# Nanobody substitutions at a strand and its flanking loops on AnvM

A glutamate in a surface loop marked this site on AnvM, the anaerobic and virulence modulator of Pseudomonas aeruginosa. The starting nanobody met it with CDR1 and CDR2, while CDR3 ran along a neighbouring strand.

Target sequence: MMFERSPDDPLPLVYACSGCSNVAQLANDLALRLDRARLAEMSCIAGVGGDVPLLVRRARSGRPILALDGCPLHCVKGCLARHEVVPTLHLTLSEHGLKKRYGEDCEAQDAERLFVELERLLTPGGKRRCE

Starting nanobody: QVQLVESGGALVQPGGSLRLSCAASGFTGGIIVTRWYRQAPGKEREWVAAIKSSDGSTTYEDSVKGRFTISRDDARNTVYLQMNSLKPEDTAVYYCAANTKEPGPYPGFERTRTHWGQGTQVTVSS

The two are predicted to dock like this:
């Protein structure tokens, strides 16, 4: 039910926060991994927050959106909300078994667990009709 | 059973006006925002306008500002798109979409669903 699509549908978009905390950096790393695995297309949250027309148009396209925030400040969600864009799925990492910290990274085990979890949510069982 | 039904699409001359309707049924009051999209032949679907359920605030794609108005009639559960000063480049199938909030799968997640109508054809031609 999360991201139903057929092979011919465009990939869902993924946006990640850009802060210096462990969870913000993990959000960015997860988005990049999903893009490299061709499970999502990573797009620029800074461009959305800065009202860059091409990037806002992409965010408003109607494609499913995965939004990854590190903490409850919800910078990604806030940037999208400026343009009435509501993510299909929004994750706040610090509310999902991780603690926000500066000056260090998240544990590799947690990063891998989260990637597998997101992969599962983005690749539903069996083929589905789009939209 | 939730459903969105567009109506009002027609053939109209350049400079003319048309009002589209998007009637919602089966929603137990969960719509966060309603949007209009359009898709011209051979082109990607593009966003046109949006209206928030919470405060009625509206936004528009630049090419339609000043010509199109999105509005809401809560009594009829219907969202409208008033289109004035129509141009041939406005020719497209127009879709409405509604976003609803749903429970997330795990702690830390928030989830929405997008419901789409079937579309209504607008043709602007001499």

All structures and outcomes here were predicted by a model, not measured, and real binding may differ. Residues are numbered sequentially along each chain, without an antibody scheme. Each variant was compared with its parent, the best design up to that point.

## E110N

Predicted affinity fell with E110N in CDR3, and the starting design remained the parent. Asparagine preserved the backbone hydrogen bond to target His90 but gave up the salt bridge to target Lys77. Binder Pro105 and Tyr106 also lost some packing, so the shorter side chain may have unsettled the surrounding loop.

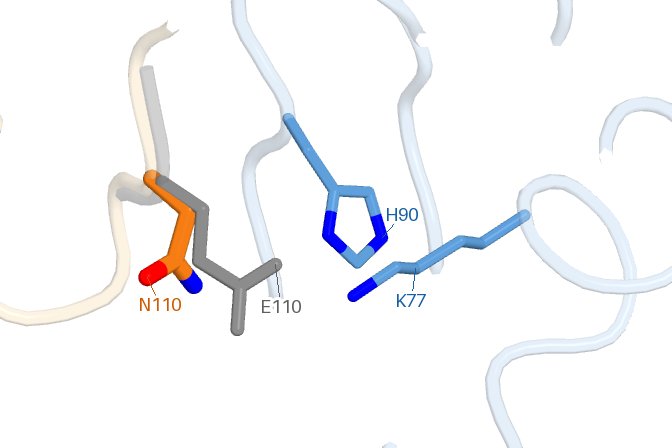
E110N beside target Lys77 and His90, with the old side chain in gray, the new one in orange and target residues in blue. The close-ups each come from a single predicted structure, whose polar contacts are dashed; the text counts only contacts that most of the models share.

## Y106K+F109Y+T112S

Y106K+F109Y+T112S, all in CDR3, came out ahead in the prediction and became the parent. Lys106 lay against target His96 and Glu117, as tyrosine had, and added a salt bridge to Glu117. Tyr109 stayed on the target's leucine-rich patch, exchanging Leu118 for Glu117. Ser112 kept its hydrogen bonds to the target backbone but no longer touched Val86. The new charge pair may have helped, although no substitution was isolated.

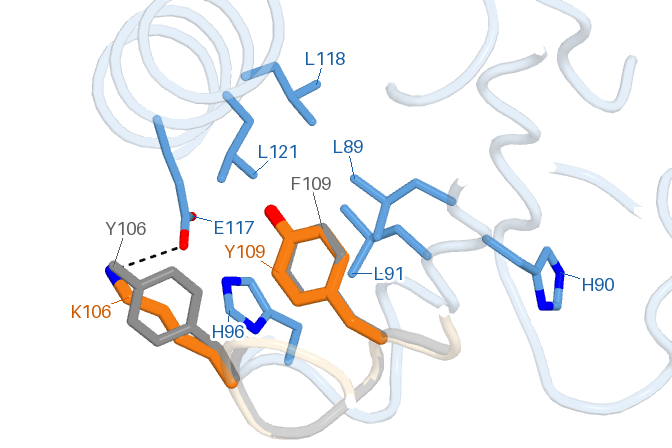
F109Y and Y106K among target Leu89, Leu91, His96, Glu117, Leu118 and Leu121.

## K106I+R111E

The CDR3 pair K106I+R111E was predicted to be severely damaging and was dropped. Ile106 rested on target Glu117 and Leu121, without the salt bridge or the His96 contact, while Glu111 still touched target Met2. Between them, binder Pro107 and Gly108 lost backbone hydrogen bonds to target His96 and Thr92. This suggested a displaced loop, which either substitution could have caused.

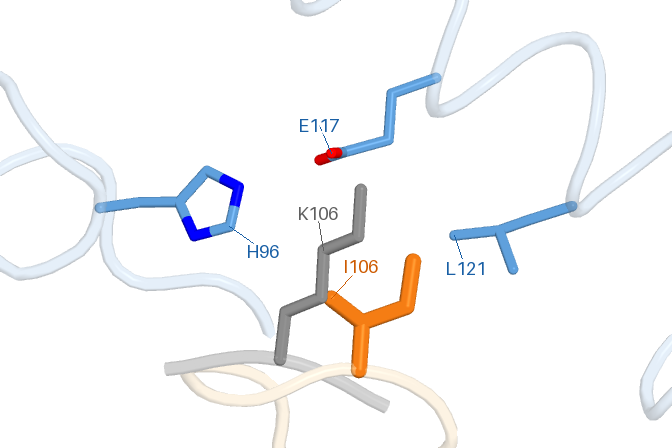
K106I with target His96, Glu117 and Leu121.

## I32V+N99W+K106Y

I32V+N99W+K106Y left predicted affinity about level, so the parent stood. In CDR1, the smaller Val32 all but lost contact with target Val86, which CDR3 Trp99 touched as asparagine had. Tyr106 replaced the salt bridge to target Glu117 with a hydrogen bond to target Arg120. These gains and losses may have cancelled.

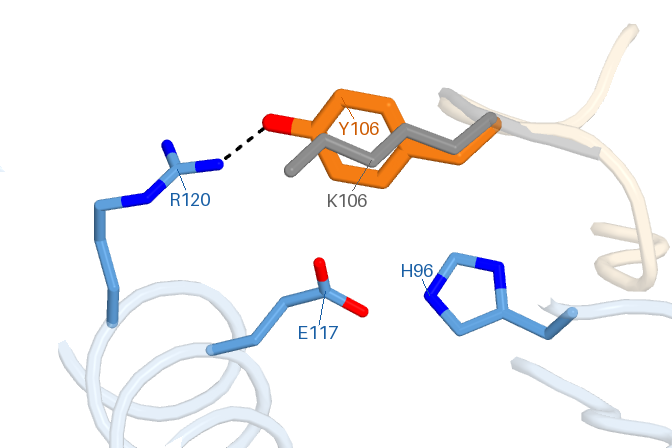
K106Y with target His96, Glu117 and Arg120.

## N99Q+K106R+Y109W

In CDR3, N99Q+K106R+Y109W was predicted to be tolerated, with no gain to carry forward. Gln99 added a hydrogen bond to the backbone of target Val86, and Arg106 maintained the salt bridge to target Glu117. Trp109 reached target Leu118 and hydrogen-bonded to His96. Losses elsewhere, including the bond from binder Tyr37 to target Arg60, may have offset these additions.

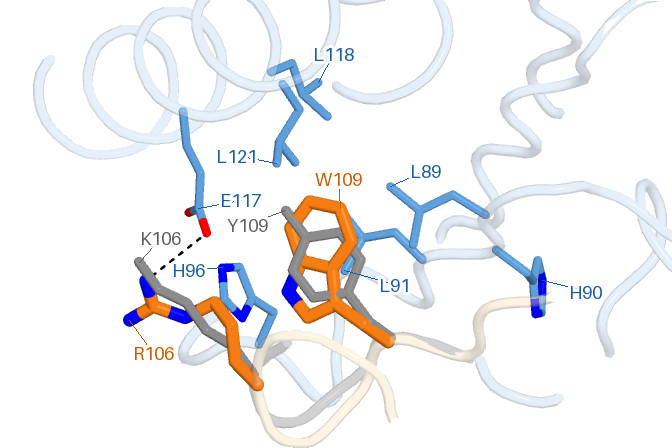
Y109W and K106R among target Leu89, Leu91, His96, Glu117, Leu118 and Leu121.

## N99Y+E110H

The CDR3 variant N99Y+E110H was expected to be a far weaker binder and was set aside. In the parent, Asn99 touched target Val86 and Glu110 paired with target Lys77. The variant could not be placed reliably on AnvM, so its contacts were unknown. A bulky ring may have fitted poorly at either position.

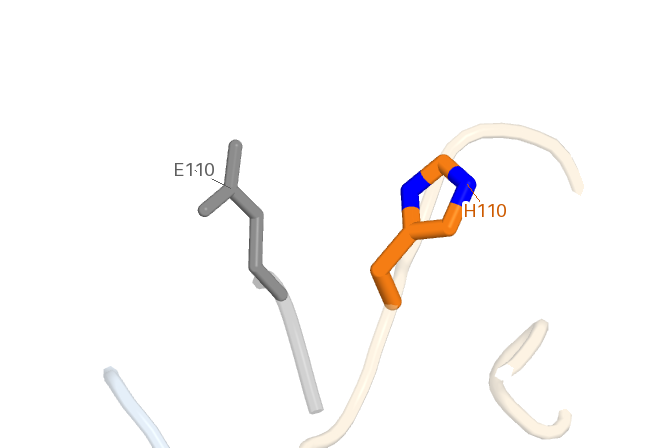
E110H, with the parent laid onto the variant's pose and no target residue near enough to draw.

## A50N+K52H

A50N+K52H in CDR2 came out behind in the prediction and was not kept. Both original residues lay against target Glu84. His52 held that contact and added a hydrogen bond, but Asn50 scarcely reached the glutamate, and binder Thr59 lost its own bond to it. Binder Tyr37 also lost its bond to target Arg60. The new interaction apparently did not repay the disturbance around it.

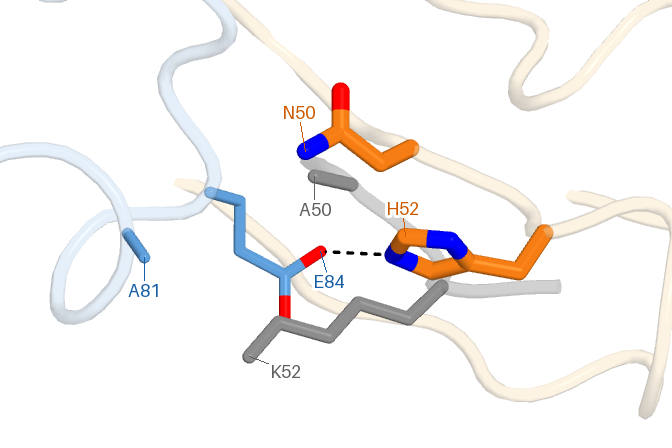
K52H and A50N beside target Ala81 and Glu84.

## P105Y

With P105Y in CDR3, predicted affinity rose slightly, and this variant became the parent. Proline had touched only target Met2. Tyrosine also reached the target helix, lying against Leu121 and hydrogen-bonding to Glu117 and Arg120, although binder Tyr109 lost its contact with Leu121. A long ring with a polar tip plausibly suited this mix of hydrophobic and charged residues.

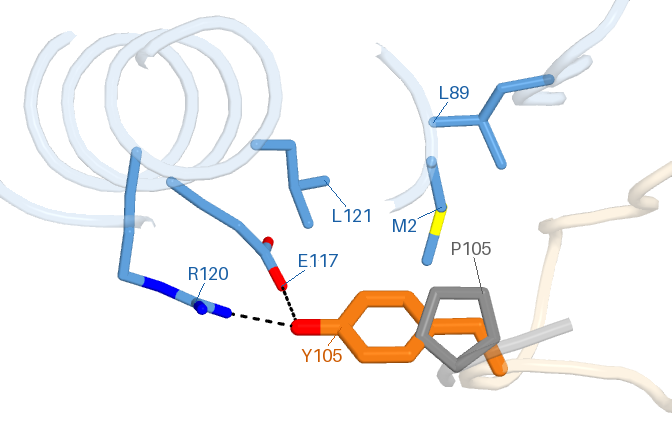
P105Y with target Met2, Leu89, Glu117, Arg120 and Leu121.

## R35I+G108L

R35I+G108L was expected to reduce affinity sharply, and the parent was retained. Arg35 in CDR1 had bonded to the backbone of target Glu84, and Gly108 in CDR3 had paired with the backbone of target Thr92 and Glu95. No dependable arrangement of the complex emerged for the variant. Such close backbone pairing may leave no room for leucine, but removing the arginine could also have contributed.

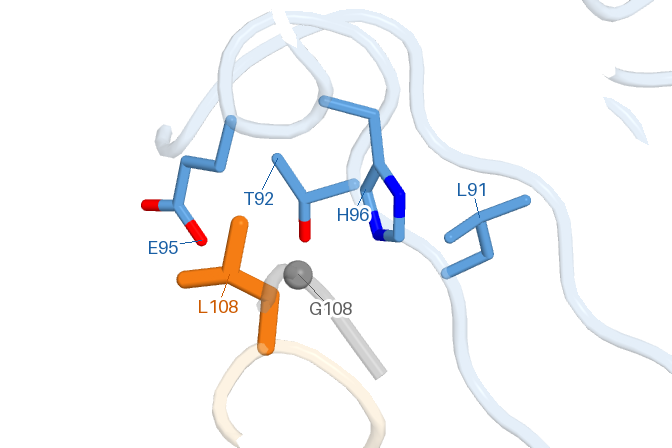
G108L near target Leu91, Thr92, Glu95 and His96.

## Y109M+S112Y

Y109M+S112Y in CDR3 was predicted to be slightly advantageous and was carried forward. Met109 covered target Leu89, Leu91 and His96, giving up tyrosine's hydrogen bond to Glu117. Tyr112 kept the backbone pairing with target Thr88 and traded serine's bond to target Pro87 for packing against Val86 and Pro87 and a hydrogen bond to Lys77. That broader coverage may explain the gain, though the substitutions were not separated.

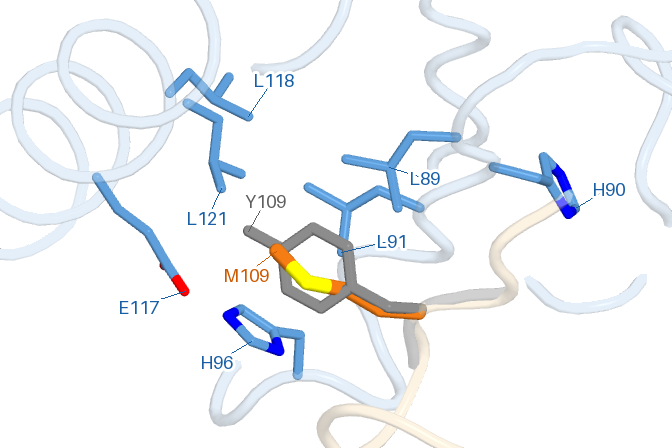
Y109M among target Leu89, Leu91, His96, Glu117 and Leu121.

## P107N+E110N

Predicted affinity fell with the CDR3 pair P107N+E110N, which was discarded. Both positions kept their backbone hydrogen bonds, to target His96 and His90 respectively. Asn110, however, lost the salt bridge to target Lys77 and a further hydrogen bond to His90. The result agreed with E110N alone, so any extra cost of removing the rigid proline remained unclear.

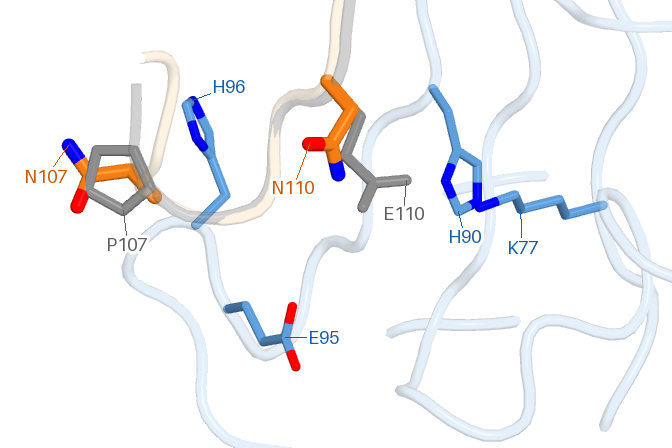
E110N and P107N with target Lys77, His90, Glu95 and His96.

## S57R+N99Q+Y112T

S57R+N99Q+Y112T finished about even in the prediction and was not adopted. Arg57 gave a previously unengaged CDR2 position a salt bridge to target Glu84, and Gln99 bonded to the backbone of target Val86. Thr112 bonded to the backbone of target Pro87 but lacked tyrosine's packing and its link to Lys77. Binder Ala50 and Lys52 also came off Glu84, so the new contacts seemed merely to replace old ones.

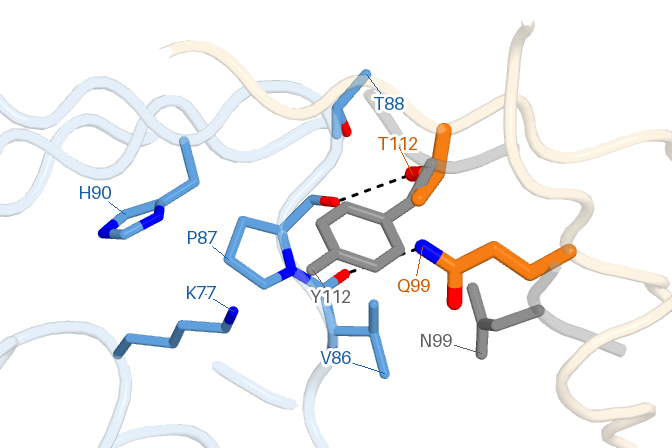
Y112T and N99Q with target Lys77, Val86, Pro87 and Thr88.

## E110Q

E110Q was predicted to be tolerated, leaving the parent in place. Like asparagine, glutamine kept the backbone bond to target His90 and lost the salt bridge to target Lys77, so that charge pair appeared dispensable. Glutamine's length, similar to glutamate's, may have mattered. Alternatively, new salt bridges from binder Glu46 and Glu61 to target Arg57 may have compensated.

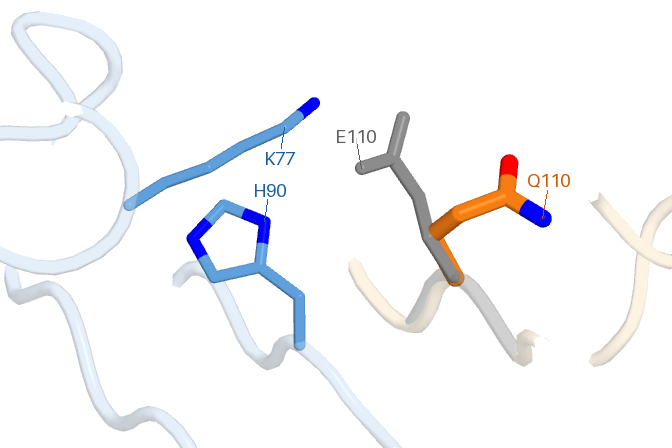
E110Q beside target Lys77 and His90.

## K106R

On its own, K106R probably reduced predicted affinity, and lysine was kept. Arginine preserved the salt bridge to target Glu117 but no longer rested on target His96, while binder Tyr105 lost contact with target Met2. With the charge unchanged, any penalty may have come from the fit of the larger side chain.

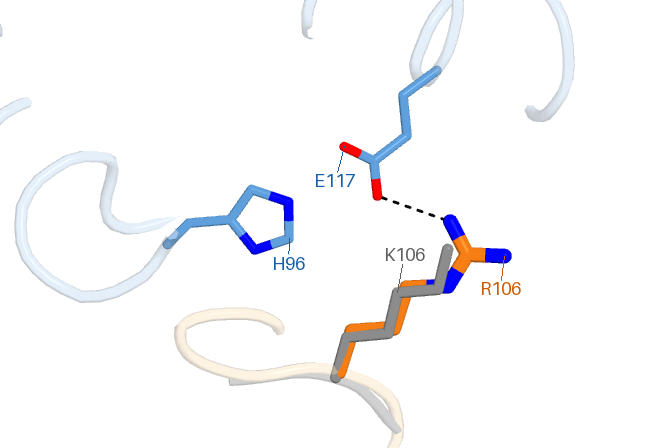
K106R beside target His96 and Glu117.

## T59N

T59N in CDR2 was expected to enhance affinity slightly and gave the next parent. Asparagine touched and hydrogen-bonded to target Glu84 just as threonine had. Binder Val33 gained contact with target Val86, but the contacts at position 59 did not explain the improvement.

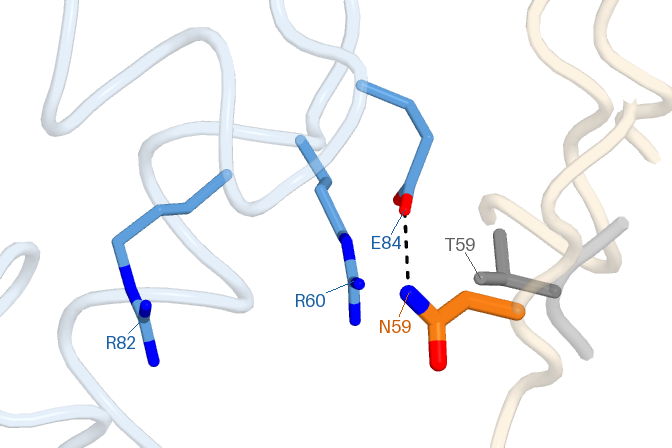
T59N with target Arg60, Arg82 and Glu84.

## K106Q

Predicted affinity hardly moved with K106Q, and the parent was unchanged. Glutamine remained against target His96 but could not form the salt bridge to target Glu117. This suggested that a positive charge at binder position 106 was not essential in this background.

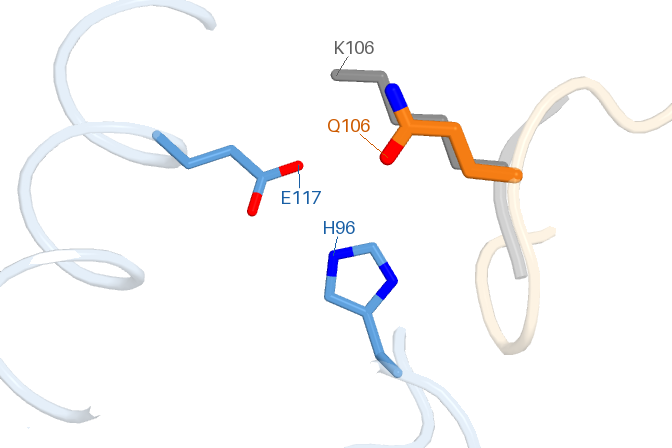
K106Q beside target His96 and Glu117.

## M109F

M109F was expected to bind about as well as the parent, so methionine stayed. Both side chains lay against target Leu89, Leu91, His96 and Glu117, and phenylalanine also reached Leu121. The patch seemed to accept a flexible hydrophobic chain and an aromatic ring equally well.

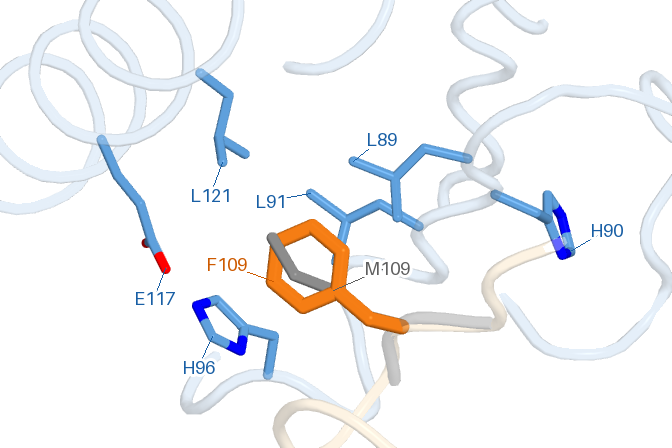
M109F among target Leu89, Leu91, His96, Glu117 and Leu121.

## T59N+P105Y+Y106K+F109M+T112Y

The best design of the series differed from the start by T59N+P105Y+Y106K+F109M+T112Y. It was expected to be a far stronger binder, and its interface was modelled with confidence.

Final nanobody: QVQLVESGGALVQPGGSLRLSCAASGFTGGIIVTRWYRQAPGKEREWVAAIKSSDGSTNYEDSVKGRFTISRDDARNTVYLQMNSLKPEDTAVYYCAANTKEPGYKPGMERYRTHWGQGTQVTVSS

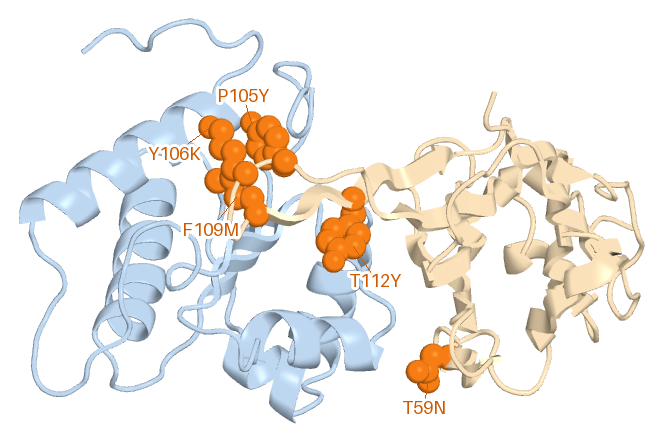
The final complex, with AnvM in pale blue, the nanobody in pale orange and side chains that differ from the start as orange spheres.

## What AnvM wanted from a binder

The predictions favored a CDR3 backbone paired along the target strand and its ends, with binder positions 108, 110 and 112 bonded to target Thr92, His90 and Thr88. Position 109 suited a sizeable hydrophobic side chain over target Leu89 and Leu91, whether methionine or an aromatic. Position 110 did best with glutamate or glutamine, and position 106 with lysine or glutamine against target His96. Tyrosine was modestly favored at 105, although only its contact with target Met2 persisted in the final design. Tyrosine at 112 covered target Val86 and Pro87, but its benefit was never isolated.

Around target Glu84, the predictions favored binder Ala50, Lys52 and Asn59, combining close packing with a hydrogen bond from the asparagine. The framework aromatics Tyr37 and Trp47 covered the target from Arg60 to Gly62 and were never varied.

The predictions argued against asparagine at binder position 110, against A50N+K52H and probably against K106R alone. The largest predicted losses came from K106I+R111E, N99Y+E110H and R35I+G108L, and none could be assigned to a single substitution. Keeping Gly108 and the neighbouring backbone bonds intact looked the safest course, since added contacts often brought no predicted gain when existing ones were displaced.